# Antibody recognition of an acidic helix and its adjoining loop in 4-oxalocrotonate tautomerase

The target was 4-oxalocrotonate tautomerase, a small bacterial enzyme. The binder, an antibody Fv with heavy (HC) and light (LC) chains, faced a loop and the glutamate-rich helix that follows it.

Target sequence: MPHVVVKMFPGRTQEQKEELSEKITQAVMESIGAEERTISIAVEEIPREDWDRLVYQPEIMGKAETLLKKPGY

Starting Fv: VH: EVQLVESGGGLVQPKGSLKLSCAASGFTFSSYYMNWVRQAPGKGLEWVARIATASRSYATYYADSVKDRFTISRDDSQSMLYLQMNNLKTEDTAMYYCVRRGKIKYGFLIVLYLDYWGQGTLVTVSA VL: DIQMTQSTSSLSASLGDRVTISCRASQDVYNNLNWYQQKPDGTVKVLIYYASLLASGVPSRFSGSGSGTDYSLTISNLEQEDIATYFCQQVYDTVYTFGGGTKLEIK

Each chain is numbered sequentially, without an antibody numbering scheme. The target's loop comprised Pro10, Gly11, Arg12 and Thr13, and the helical part of the site ran from Gln14 to Glu22. All structures and binding effects described here were computed, not measured. Each candidate was built on the running best and compared with it.

## CDR-L1, CDR-H3 and the target loop

Once LC Tyr30Trp was introduced, the predicted interaction persisted essentially unaltered. Both rings lay against target Pro10 and Gly11, so the larger indole apparently found nothing more to cover. Tyrosine was retained.

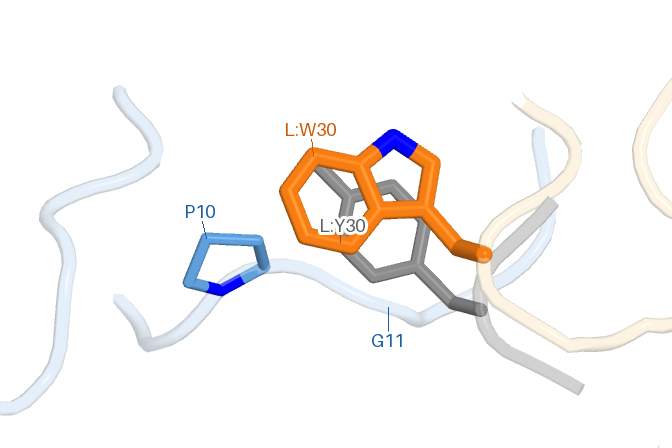
LC Tyr30Trp is shown beside target Pro10 and Gly11, with the old side chain gray, the new one orange and the target blue. In every panel, a dashed line is a polar contact in that particular model; only those that persist from model to model count as bonds in the text.

Under HC Arg101Ile/LC Tyr30Lys, predicted affinity moved downward. In CDR-H3, isoleucine could not reproduce the salt bridge from Arg101 to target Glu15, while the LC lysine left Pro10 and only grazed Gly11 and Glu45. The pair was discarded.

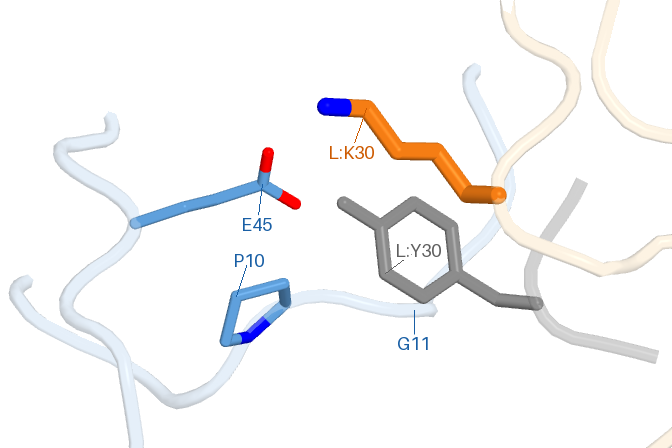
LC Tyr30Lys is shown with target Pro10, Gly11 and Glu45.

With LC Tyr30Lys alone, modelled binding held steady, and the starting design stood. The lysine again skimmed the target, while HC Phe108 and Leu109 gained loop contacts that may have compensated. The preceding loss therefore pointed to the removal of HC Arg101.

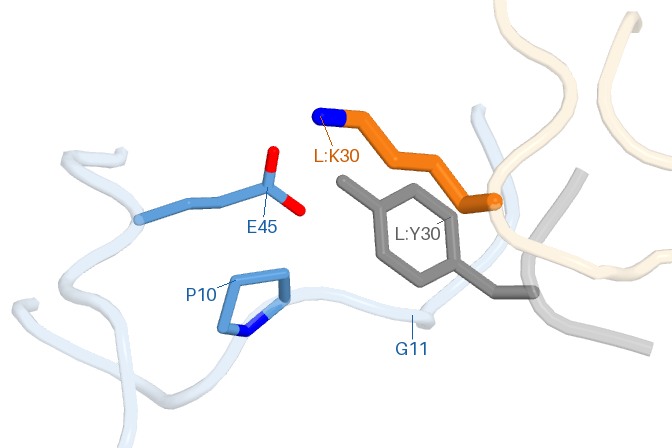
The single mutation LC Tyr30Lys is shown near target Pro10, Gly11 and Glu45.

The HC Phe108Asp variant was predicted to gain affinity and became the running best. The phenylalanine, in CDR-H3, had made no lasting contact, whereas aspartate formed a salt bridge and a backbone hydrogen bond with target Arg12. Nearby, HC Leu109 settled against Arg12, and HC Ile110 exchanged packing for a backbone hydrogen bond with Gln16. Either the charge pairing or the adjusted loop could have contributed.

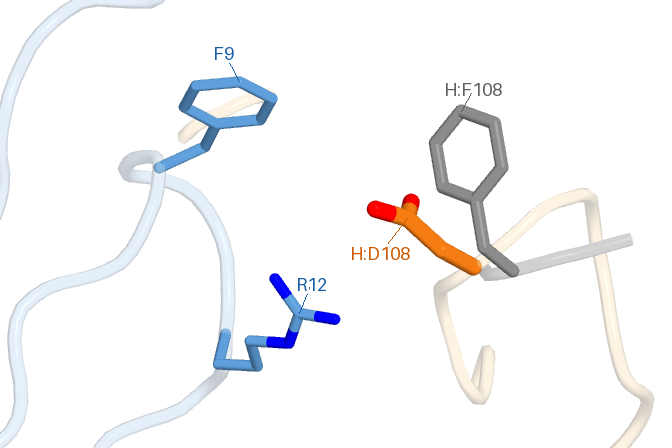
HC Phe108Asp is shown with target Phe9 and Arg12, the old binder laid onto the new pose.

## Contacts along the helix

For the binder carrying HC Tyr33Arg/Arg56Ile, computed association was strongly disfavored, and the pair was dropped. In CDR-H1, Arg33 kept the tyrosine's contact with target Glu15 and added salt bridges to Glu15 and Glu19. In CDR-H2, however, Ile56 merely rested against Glu19 and Glu22, whereas arginine had paired with Glu15 and Glu22. HC Tyr61 also lost its hold on Glu15 and Glu18. Placement of positive charge seemed to matter, although neither mutation was tested alone.

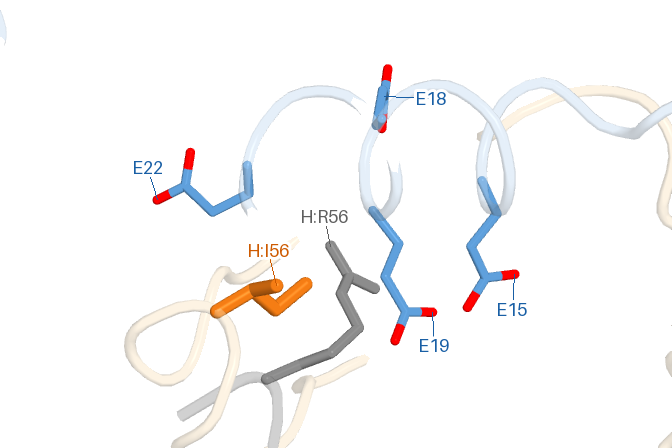
HC Arg56Ile is shown with target Glu15, Glu18, Glu19 and Glu22.

The LC Thr94His variant was predicted to perform worse than the running best and was rejected. This CDR-L3 histidine preserved the threonine's contacts with target Gln14 and Glu15 and added a hydrogen bond to Glu18. The contacts did not explain the loss.

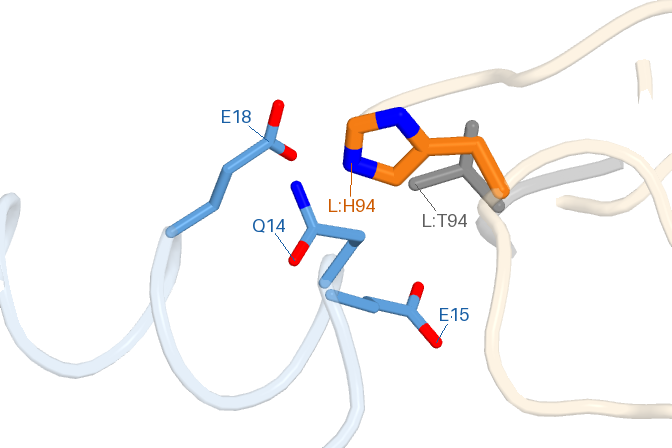
LC Thr94His is shown with target Gln14, Glu15 and Glu18.

Once HC Arg101Gln/LC Tyr92Lys was introduced, the modelled interaction weakened sharply. Neutral glutamine gave up the salt bridge to target Glu15. In CDR-L3, lysine kept the backbone hydrogen bond with Gln14 but lost contact with Thr13, and it put a positive charge beside Lys17, to which the tyrosine had hydrogen-bonded. Both changes were plausibly costly, and neither was kept.

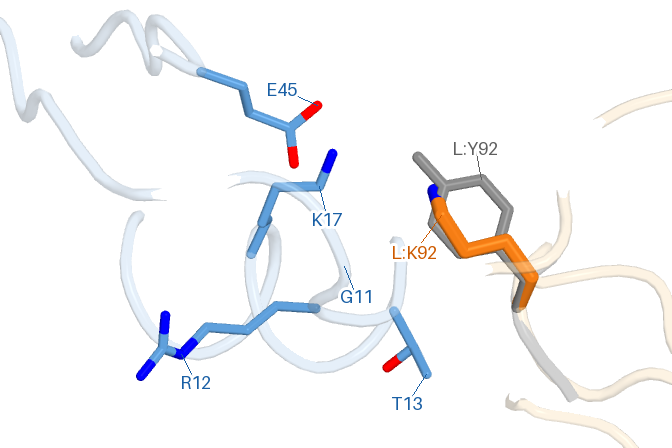
LC Tyr92Lys is shown with target Gly11, Arg12, Thr13, Lys17 and Glu45.

## Charged residues of the heavy chain

Under HC Arg50Asn/Asp108Trp, computed affinity fell, leaving the running best unchanged. The shorter, neutral Asn50 in CDR-H2 lost the salt bridge to target Glu15. Trp108 only brushed Arg12 and Gln16, forfeiting both the charge pairing and the backbone hydrogen bond to Arg12. The cost could not be divided between them.

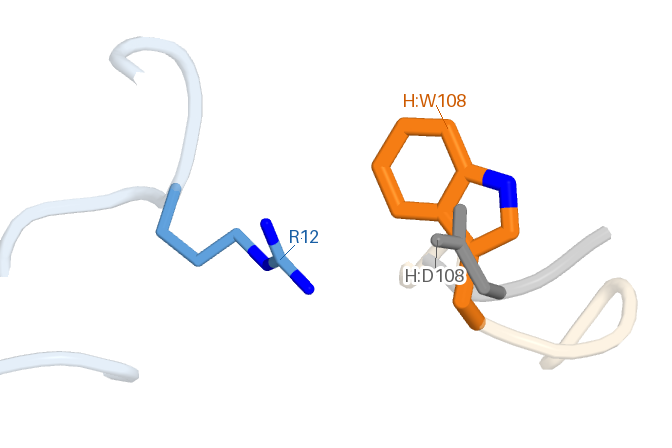
HC Asp108Trp is shown with target Arg12, the old binder laid onto the new pose.

With HC Arg56Asp/Asp108Asn, predicted binding deteriorated severely, and the candidate was discarded. The complex could not be modelled reliably, so its contacts were unknown. Repulsion was a reasonable inference, since an acid replaced the arginine facing the target's glutamates, but the charge that had paired with Arg12 was removed too.

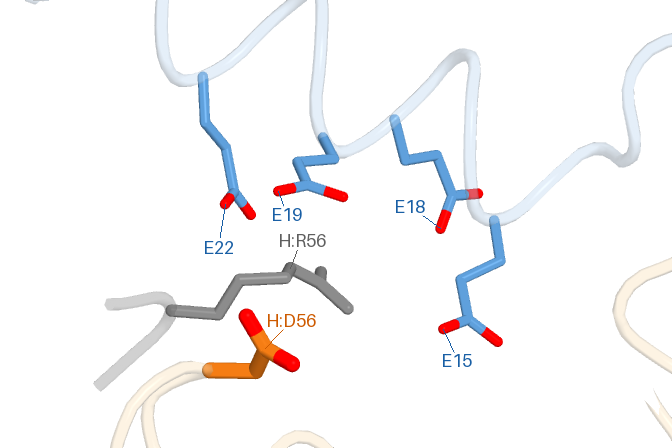
HC Arg56Asp is shown with target Glu15, Glu18, Glu19 and Glu22.

## CDR-H3 at the junction of loop and helix

The HC Leu109Met variant was expected to keep the affinity of the running best and was not adopted. Both hydrophobic side chains leaned on target Arg12, apparently interchangeably.

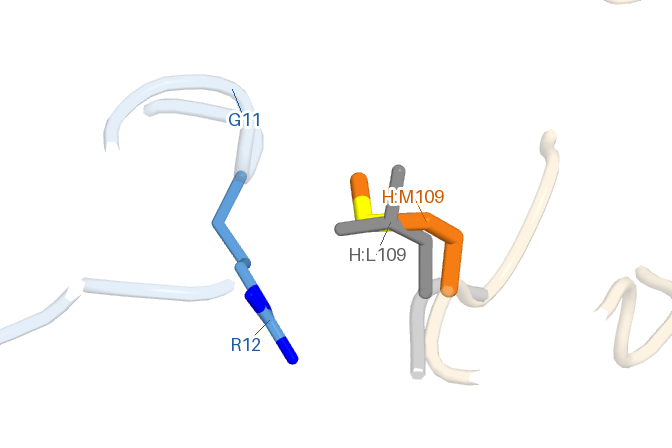
HC Leu109Met is shown with target Gly11 and Arg12.

For HC Asp108Phe/Leu112Gln, predicted association was on par with the running best, which remained in place. Phe108 lost the salt bridge to target Arg12 but retained the backbone hydrogen bond. Gln112, like leucine, lay at the fringe of Thr13 and Gln16, and also approached Glu15. The salt bridge was thus dispensable in this combination, perhaps because the backbone contact survived or glutamine compensated.

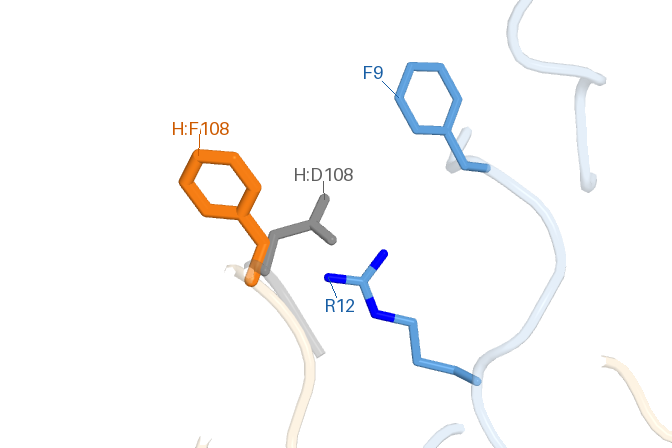
HC Asp108Phe is shown with target Phe9 and Arg12.

The HC Leu112Tyr/LC Asp93Gly variant performed better in the predictions and became the running best. Where leucine had made only glancing contact, Tyr112 lay against target Gln16 and hydrogen-bonded to it, as suits a long ring with a polar tip. LC position 93 remained marginal to Gln14, although neighboring LC Tyr92 gained packing there. This candidate alone could not apportion the credit.

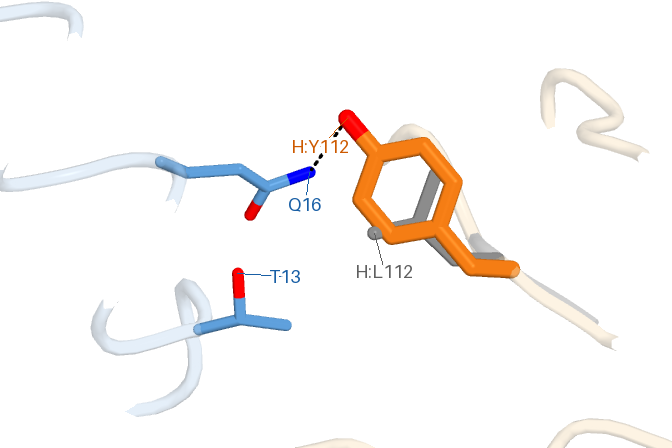
HC Leu112Tyr is shown with target Thr13 and Gln16.

## Both chains around Thr13 and the glutamates

Once LC Asn32His was introduced, the predicted interaction strengthened, and the mutation was carried forward. This CDR-L1 histidine kept the asparagine's hydrogen bond to the backbone of target Gly11. It also restored a contact with Thr13 that asparagine had made in the starting design. The imidazole probably helped by combining a hydrogen-bond donor with a flat packing surface.

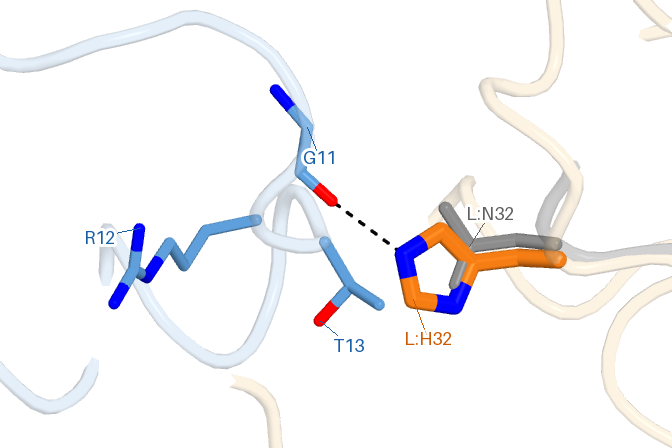
LC Asn32His is shown with target Gly11, Arg12 and Thr13.

Under HC Arg56Lys/LC His32Tyr, modelled affinity dropped steeply, and both mutations were rejected. Arg56 had bridged target Glu15, Glu18 and Glu22, whereas lysine paired only with Glu19 and lay against Lys23. Tyr32 retained the histidine's contacts, although LC Tyr30 lost Pro10. Loss of arginine's broad guanidinium group was the likelier cause, but the bulkier tyrosine could not be excluded.

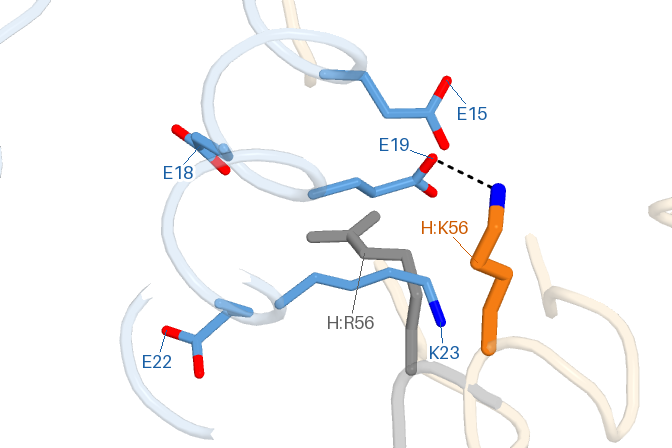
HC Arg56Lys is shown with target Glu15, Glu18, Glu19, Glu22 and Lys23.

With the reversion HC Tyr112Leu, predicted binding deteriorated, so tyrosine stayed. Leucine lost the packing against target Thr13 and Gln16 and the hydrogen bond to Gln16, and HC Leu109 slipped off Arg12. Because LC Gly93 was still present, this showed that Tyr112 contributed in its own right.

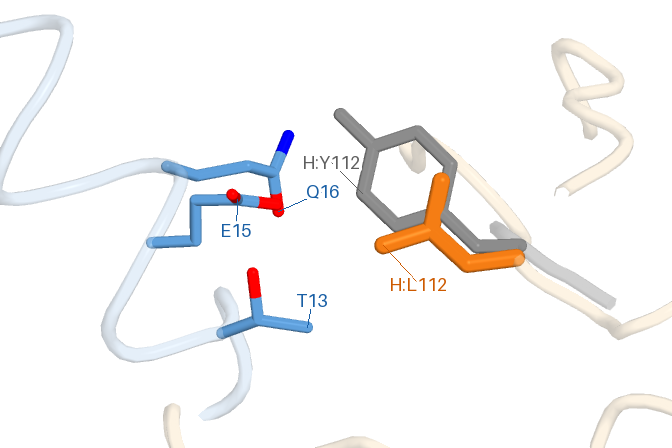
HC Tyr112Leu is shown with target Thr13, Glu15 and Gln16.

The HC Arg50Ala variant was predicted to lose affinity and was set aside. Alanine removed the salt bridge to target Glu15, and a new hydrogen bond from HC Tyr33 to that glutamate apparently could not replace it.

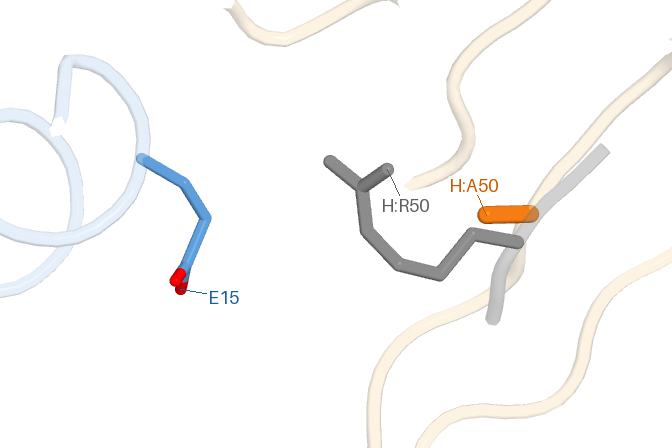
HC Arg50Ala is shown with target Glu15.

## What the predictions favored

The best design carried HC Phe108Asp/Leu112Tyr and LC Asn32His/Asp93Gly. It was predicted to bind far better than the starting Fv, with a confidently modelled interface.

Final Fv: VH: EVQLVESGGGLVQPKGSLKLSCAASGFTFSSYYMNWVRQAPGKGLEWVARIATASRSYATYYADSVKDRFTISRDDSQSMLYLQMNNLKTEDTAMYYCVRRGKIKYGDLIVYYLDYWGQGTLVTVSA VL: DIQMTQSTSSLSASLGDRVTISCRASQDVYNHLNWYQQKPDGTVKVLIYYASLLASGVPSRFSGSGSGTDYSLTISNLEQEDIATYFCQQVYGTVYTFGGGTKLEIK

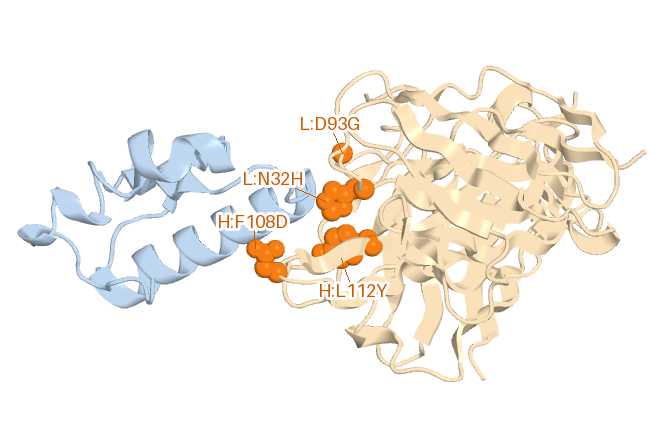
The final complex is shown with the target pale blue, the binder pale orange and the side chains that differ from the start as orange spheres.

Along the helix, the predictions favored arginine at HC 50, 56 and 101, converging on target Glu15, with Arg56 extending to Glu18 and Glu22. Every candidate lacking one of these fared worse, although Arg56 was never changed alone. HC Tyr33 and framework Tyr61 completed this patch.

Toward the loop, the predictions favored rings that both pack and hydrogen-bond: HC Tyr112 at target Gln16, LC His32 at Gly11 and Thr13, and, less directly tested, LC Tyr92 between Arg12 and Lys17. Aspartate suited HC 108 opposite Arg12, though its charge was not always required. LC 30 and HC 109 tolerated the substitutions tried, and the value of LC Gly93 remained unresolved.

The changes to avoid, on this computed evidence, were replacing the HC arginines, even with lysine at 56, and putting leucine at HC 112, histidine at LC 94 or, probably, a positive charge beside target Lys17.